# Nanobody substitutions against a Coprobacillaceae receiver domain protein

A tryptophan, the only one in the target sequence, lay in a loop at the modelled binding site, which also included an exposed strand and a leucine-rich helix. The target was a cyclic-phosphate processing receiver domain-containing protein from Coprobacillaceae.

Target sequence: YYVCLGAAGGKEWKVNMKLFVDDVRDPVGEGFTVVRQYKQAVLLLDLLEFDFISLDYDIQDGYTGLDILKYMSDNNKYPKSQLNIHSTHSIGSVAMYKYAKEHFPHNIRITQNTIR

Starting nanobody (VHH): QVQLQESGGGLVQAGGSLRLSCAASGSTFSSVIMGWYRQAPGKEREFVAGITRSGKTKYADSVKGRFTISRDNAKNTVYLQMNSLKPEDTAVYYCAVHVFYELSSSSGSGEFHMYWGQGTQVTVSS

Folding the sequences together gives this model.
């Protein structure tokens, strides 16, 4: 277990940083910023840029990944290259995929990879 | 563990100004995002302003143009300059910092946690 706050030793978060929003699980890959709550996710979306964003459907406090997608489109806060939906919630993940396909810029790749 | 010390609250007449400060201490790491929230009696705590290490800012619509957030990275301190204060700004103001804990299971990945200060009262009288 390590504690690290960006920029330590002169290193900074890369512009290709990855965002992973899930109330329970951790990502498999490297270089993720992990967030457990909706309000933290939207704050990061407002203040930081991400290359890749992976969203679950069920989020704490009655929010969902669909709420995050709506925030992203309403505020033009998109990943540079790819949005992934890693939820296994059948109805929720379909709603999220449909929403992103309808509202996101077409240059953004939208995937439903549950392995993350 | 991060410790937060707010200061600068008080009583001020409408139209006046206050400057809040919050110093973060107790760690060898820097906060990624620092910010201010507020809670009026009988209301939920709401976001006021946030700032990154590089100086990028976000404000709640209700305070845009009146409040300015800034930070001193060397002192790990965040400030909130509050101008043109209104009675509606009356609340307990909380400093918040977001810290990044590296996950042992994924190199270069980390979880953001938020820590709160104890709050400072701001009262704006008409």
């Amino acid at each position: 277990y390590y504690v690290c706050l960006g920029a330590a030793g002169g290193k900074e978060w890369k512009v290709n940083m990855k965002l992973f929003v899930d109330d329970v699980r951790d990502p498999v890959g490297e270089g993720f910023t992990v967030v457990r709550q909706y309000k933290q996710a939207v704050l990061l979306l407002d203040l930081l840029e991400f290359d890749f964003i992976s969203l679950d459907y069920d989020i704490q406090d009655g929010y969902t990944g669909l709420d995050i997608l709506k925030y992203m489109s309403d505020n033009n806060k998109y990943p540079k290259s790819q949005l992934n939906i890693h939820s296994t919630h059948s109805i929720g993940s379909v709603a999220m995929y449909k929403y992103a396909k309808e509202h996101f810029p077409h240059n953004i790749r939208i995937t439903q990879n549950t392995i993350r | 563990q991060v410790q937060l010390q707010e200061s600068g609250g008080g009583l001020v007449q409408a139209g006046g100004s206050l400057r809040l400060s919050c110093a973060a201490s107790g760690s060898t790491f820097s906060s990624v995002i620092m910010g201010w929230y507020r809670q009026a009696p009988g209301k939920e705590r709401e976001f006021v302003a946030g700032i990154t290490r590089s100086g990028k800012t976000k404000y709640a619509d209700s305070v845009k143009g009146r409040f300015t957030i800034s930070r001193d990275n060397a002192k790990n301190t965040v400030y909130l300059q509050m101008n043109s204060l209104k009675p509606e700004d009356t609340a307990v103001y909380y400093c918040a910092v977001h810290v990044f804990y590296e996950l042992s299971s994924s190199s270069g990945s980390g979880e953001f946690h938020m820590y709160w200060g104890q709050g400072t009262q701001v009262t704006v009288s008409s």

All structures were predicted, and all outcomes came from a computed interface score, untested by experiment. Each mutant was built on and compared with the incumbent, the best design so far. Numbering is sequential along each chain and follows no antibody scheme.

## 1. F29Y, I33V, E111M

F29Y and I33V in CDR1, with E111M in CDR3, gave a large predicted loss. Met111 still lay against target Arg36 but could not reproduce the glutamate's salt bridge. Tyr29 lacked the phenylalanine's contact with target Leu5, whereas Val33 stayed on target Leu47. The missing ion pair was a plausible cause, though not an isolated one, and the starting design remained the incumbent.

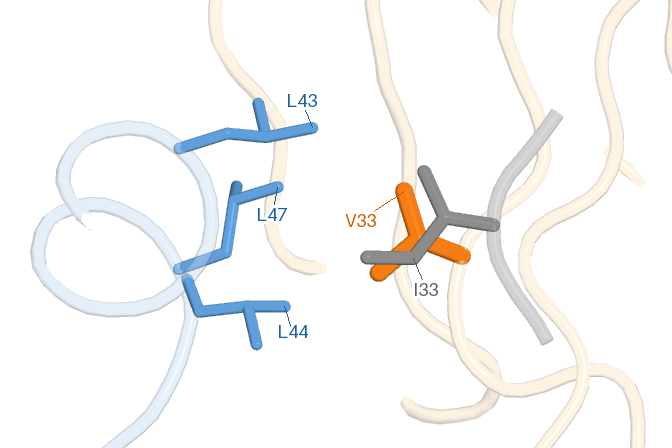
I33V beside target Leu43, Leu44 and Leu47, with the old side chain gray, the new one orange and target residues blue. The close-ups each come from a single predicted structure, whose polar contacts are dashed; the text follows the consensus of the predictions, so the two can differ.

## 2. S30G, S105I, E111K

The mutant combining S30G in CDR1 with S105I and E111K in CDR3 was predicted to bind more weakly and was discarded. Lys111 placed a positive charge beside target Arg36, probably turning attraction into repulsion. Gly30 only grazed target Leu5 and Gly6, while Ile105 gave up a marginal contact with target Asp26.

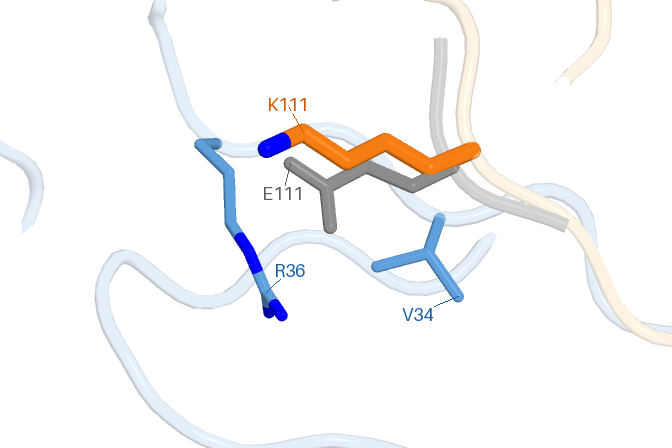
E111K with target Val34 and Arg36.

## 3. G50I, Y101N, S109V

With G50I in CDR2 and Y101N and S109V in CDR3, the modelled interaction got weaker, so the incumbent stood. Val109 lacked the hydroxyl suited to hydrogen bonding with the backbone of target Gly31 and Phe32, and Asn101 left target Tyr1 and Val3. Ile50 reached target Leu43 and Leu47, but the pose shifted, and binder Phe47 and Lys56 lost their hold on that helix.

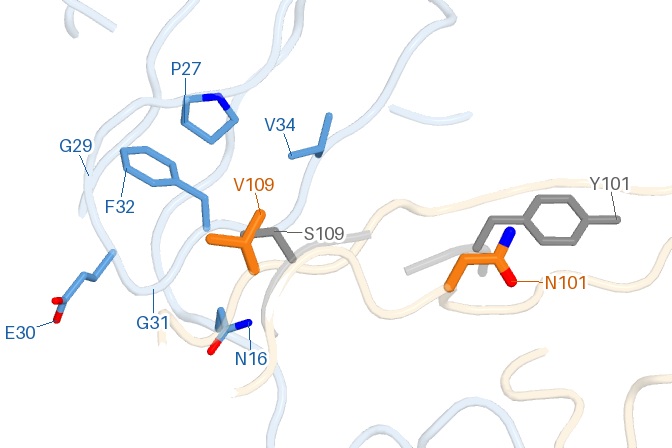
S109V and Y101N with target residues including Pro27, Gly31 and Phe32.

## 4. S109I

S109I alone was expected to reduce affinity sharply and was rejected. The isoleucine rested against target Pro27, Gly29 and Phe32 but forfeited the serine's hydrogen bonds. It probably covered polar backbone groups without offering them a partner.

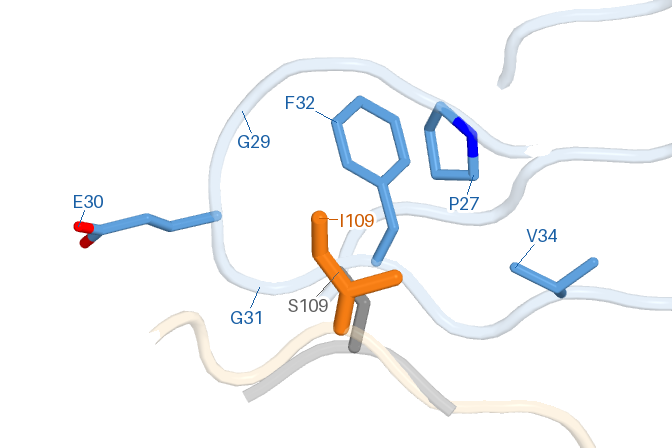
S109I amid target Pro27, Gly29, Gly31 and Phe32.

## 5. F29D

F29D in CDR1 left predicted affinity essentially unchanged and was not retained. The contact with target Leu5 disappeared, the pose moved, and binder Phe100 met target Thr33. Either the ring at position 29 contributed little or the rearrangement compensated.

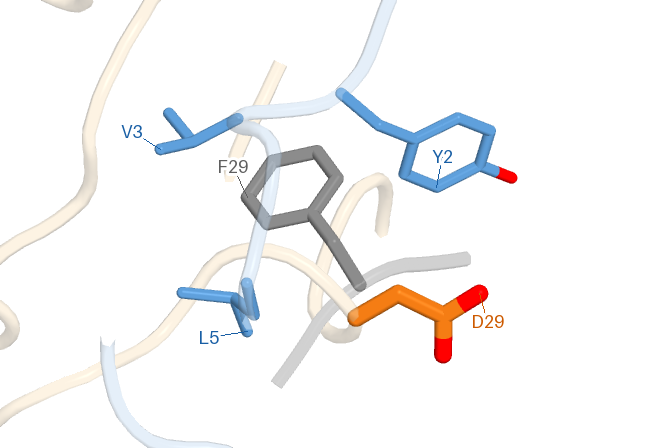
F29D with target Tyr2, Val3 and Leu5.

## 6. Y101F

Y101F in CDR3 was equivalent by the score, leaving the incumbent in place. Without its hydroxyl, the ring exchanged target Tyr1 and Val3 for Tyr2, suggesting that its exact placement on the target's N-terminus mattered little.

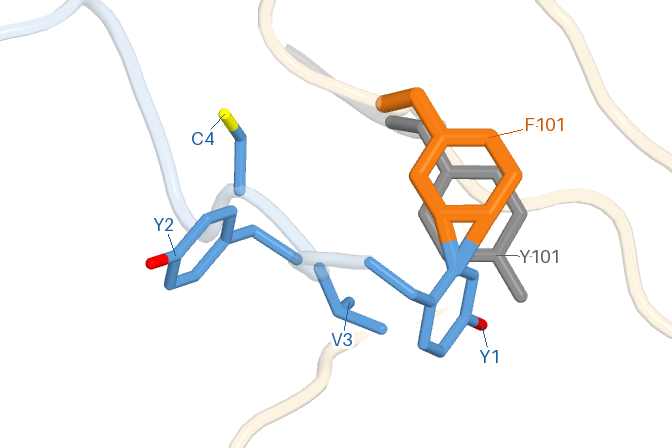
Y101F alongside target Tyr1 through Cys4.

## 7. S30N, G110Y, F112L

S30N in CDR1, with G110Y and F112L in CDR3, produced a predicted gain, and this mutant became the incumbent. Both CDR3 positions preserved their backbone pairing with the target strand. Tyr110 added side-chain contact with target Val3, and Leu112 reached target Val35 and Gln40 while keeping Leu44. Asn30 had no consistent partner. Fuller packing around the paired backbones was a likely explanation, although the individual contributions were unresolved.

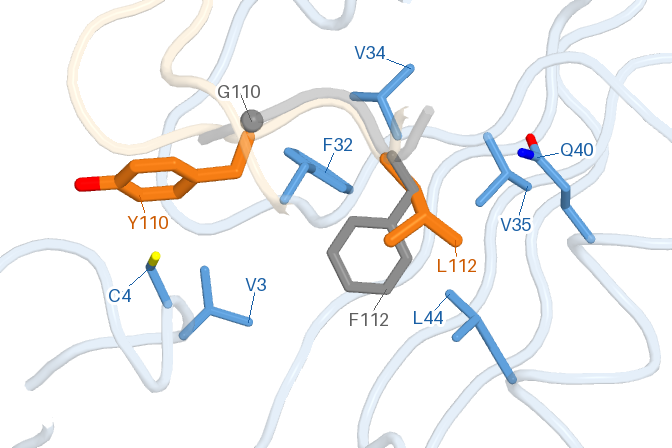
G110Y and F112L with target residues including Val3, Phe32, Val34, Val35, Gln40 and Leu44.

## 8. F100L

F100L in CDR3 was expected to enhance affinity and was carried forward. Phe100 had rested on target Thr33, whereas Leu100 only brushed Thr33 and Trp13. Elsewhere, binder Ile33 gained contact with target Leu43, and the backbone of binder Ser54 hydrogen-bonded to target Glu12. The smaller side chain may have let the other loops settle closer.

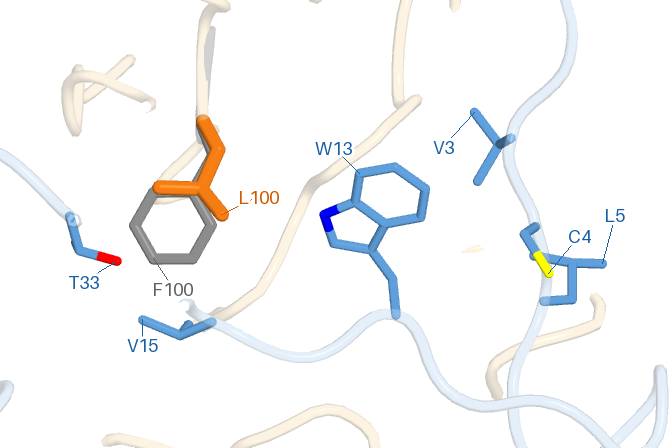
F100L among target Trp13, Val15 and Thr33.

## 9. F29D, S54E, S109N

F29D, S54E and S109N, one in each CDR, made no appreciable predicted difference and were set aside. Asp29 traded target Trp13 for Ala7, and Glu54 lost the hydrogen bonds to target Glu12. Asn109 bonded to the backbone of target Gly29, Gly31 and Phe32. Unlike valine or isoleucine, its amide could apparently fill the serine's role.

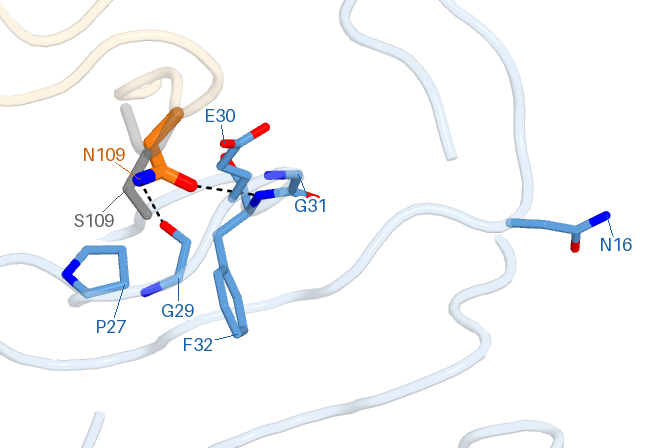
S109N beside target Pro27 and Gly29 through Phe32.

## 10. G108T

G108T in CDR3 left the modelled interaction about as strong as before and was not adopted. Thr108 kept the backbone hydrogen bond to target Asn16 and added bonds to target Gly31. The loss of binder Ser54's backbone bond to target Glu12 may have offset these.

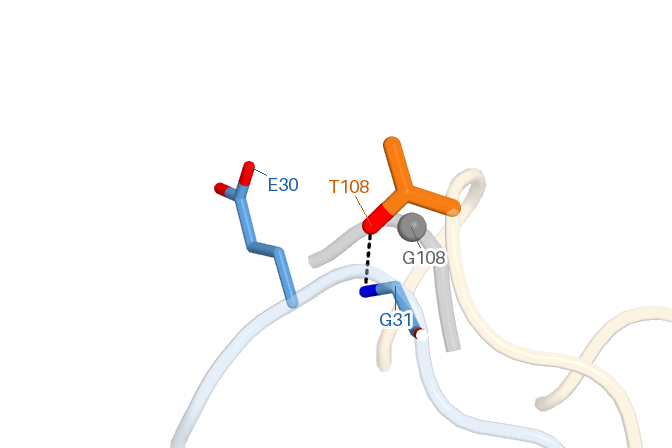
G108T with target Glu30 and Gly31.

## 11. F29E

F29E was level with the incumbent by the score and did not replace it. Where phenylalanine had leaned on target Trp13, glutamate merely skimmed Trp13 and Lys11. As with aspartate, the aromatic ring appeared dispensable.

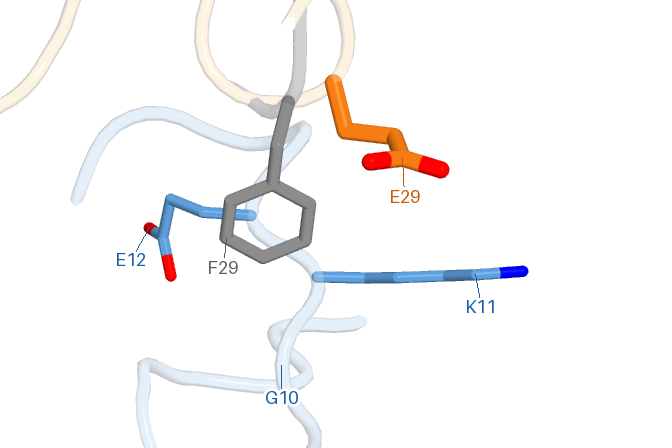
F29E near target Gly10, Lys11 and Glu12, with the old binder superimposed on the new pose.

## 12. N30D, R53Y, L103W

N30D, R53Y and L103W, spread across the CDRs, made the modelled interaction much weaker and were dropped. Position 30 lost its packing against target Trp13, and position 53 against target Leu5. Trp103 kept target Asp26 but lost Val34. The pose also shifted, and binder Ser105 no longer hydrogen-bonded to target Asp26. The bulky indole may have displaced CDR3, but any of the substitutions could have contributed.

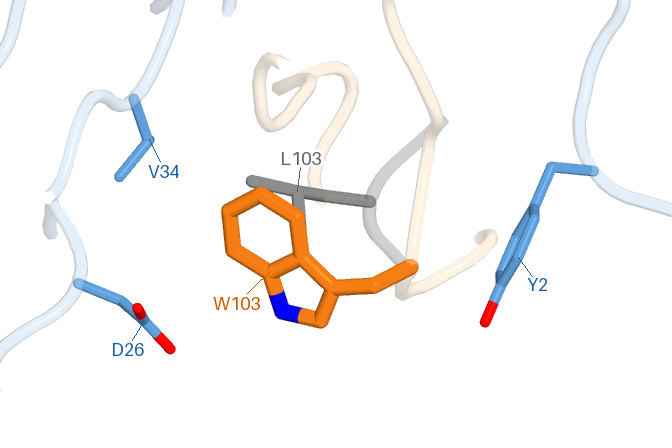
L103W near target Tyr2, Asp26 and Val34, with the old binder superimposed on the new pose.

## 13. S54E, H98F, M114E

The mutant carrying S54E in CDR2 with H98F and M114E in CDR3 was predicted to bind more tightly and became the incumbent. Glu114 hydrogen-bonded to target Gln40, which methionine had scarcely reached. Phe98 kept the histidine's contact with target Leu43, now through a nonpolar ring suited to leucine. Glu54 again lost the bonds to target Glu12, making the CDR3 pair the likelier source of the gain, although neither was tested alone.

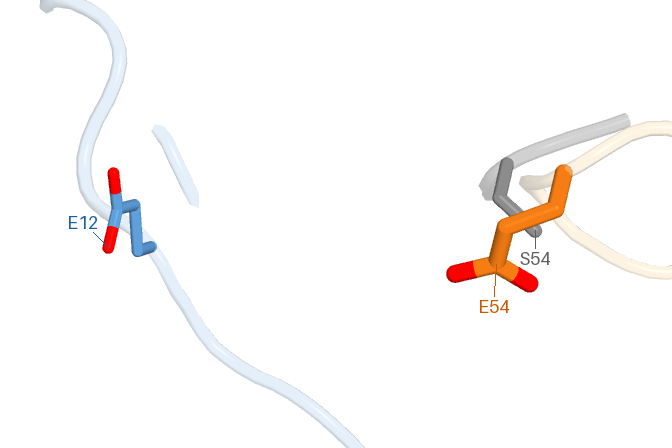
S54E with target Glu12.

## 14. G50P

G50P in CDR2 was predicted to be neutral and was not kept. Glycine had hardly reached target Leu47, whereas proline contacted both Leu43 and Leu47. However, binder Phe47 and Lys58 respectively lost those same partners, so the new packing seemed only to replace the old.

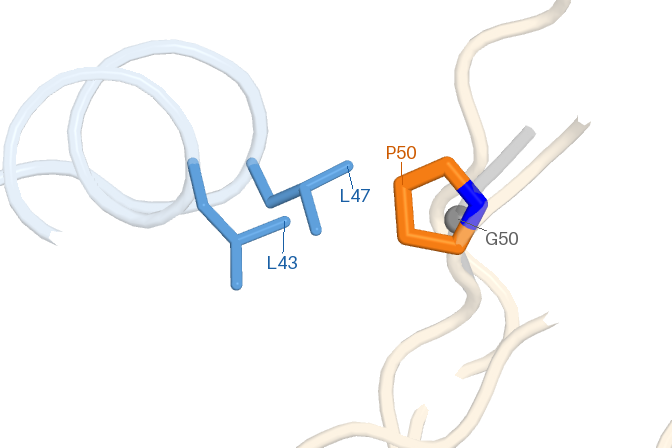
G50P against target Leu43 and Leu47.

## 15. I51Y

I51Y in CDR2 was inferior by the score and was rejected. Ile51 had made only glancing contact with target Leu47, and Tyr51 had no stable target partner. Binder Thr52 and Lys56 came away from target Leu47, and binder Phe47 from target Leu43. The larger ring probably acted indirectly, disturbing the surface that met the helix.

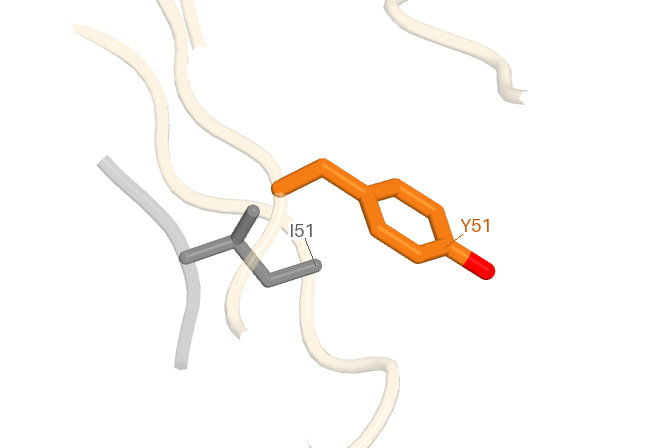
I51Y, with no target residue near enough to be drawn.

## 16. F29D, Y101V, L103I

F29D in CDR1, with Y101V and L103I in CDR3, brought neither a predicted gain nor a loss, and the incumbent stayed. Asp29 relinquished target Leu5 and Gly6, and position 101 had no persistent contact before or after. Ile103 preserved the leucine's contacts with target Asp26 and Val34, consistent with their similar size.

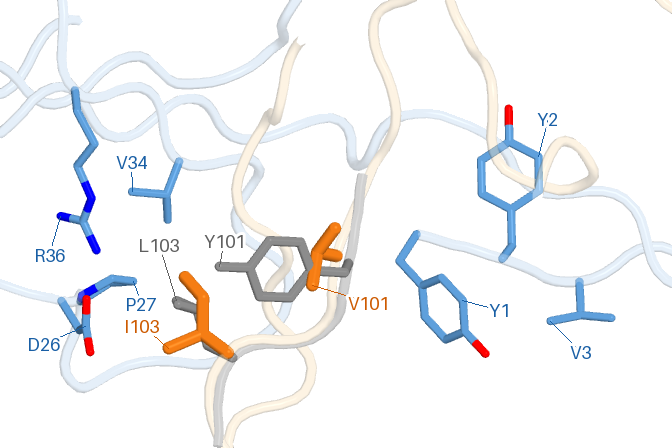
L103I and Y101V with target residues including Tyr1, Val3, Asp26 and Val34.

## Final design

Mutant 13 was the best overall, carrying S30N, S54E, H98F, F100L, G110Y, F112L and M114E. It was predicted to bind far more tightly than the starting nanobody, and its interface was modelled with confidence.

Final sequence: QVQLQESGGGLVQAGGSLRLSCAASGSTFNSVIMGWYRQAPGKEREFVAGITREGKTKYADSVKGRFTISRDNAKNTVYLQMNSLKPEDTAVYYCAVFVLYELSSSSGSYELHEYWGQGTQVTVSS

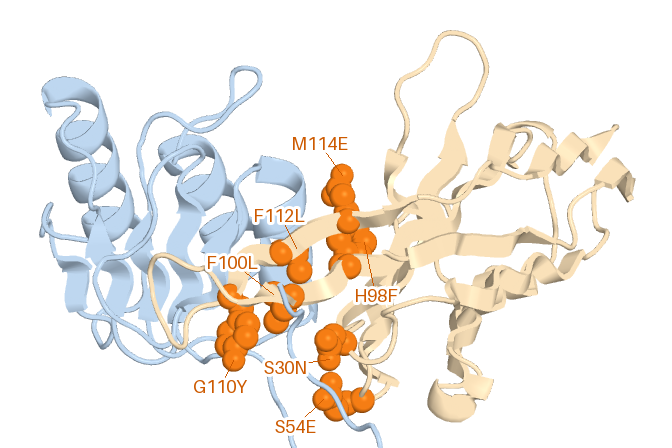
The final complex, with the target pale blue, the binder pale orange and side chains that differ from the start as orange spheres.

## What the predictions favored

The predictions favored a CDR3 whose backbone paired with target Phe32 and Val34 through positions 110 and 112. Along this segment, they preferred a small hydrogen-bonding residue at 109 (serine, with asparagine apparently tolerated) and, judging from combined substitutions, glutamate at 111 opposite target Arg36. In the final model, binder Tyr110 and Leu100 both lay against target Trp13, and leucine had outperformed phenylalanine at 100. A medium aliphatic residue suited position 103.

On the helix, the best design covered target Leu43, Leu44 and Leu47 with binder Ile33, Phe47, Thr52, Lys56, Phe98 and Leu112. Binder Lys58 formed a salt bridge with target Asp46, and binder Glu114 a hydrogen bond with target Gln40.

The predictions disfavored branched hydrophobic residues at binder position 109 and tyrosine at 51. Less certainly, they also argued against removing the negative charge at 111 or placing tryptophan at 103. Positions 29 and 101 tolerated several replacements, and extra contacts at 50 or 108 brought no predicted benefit.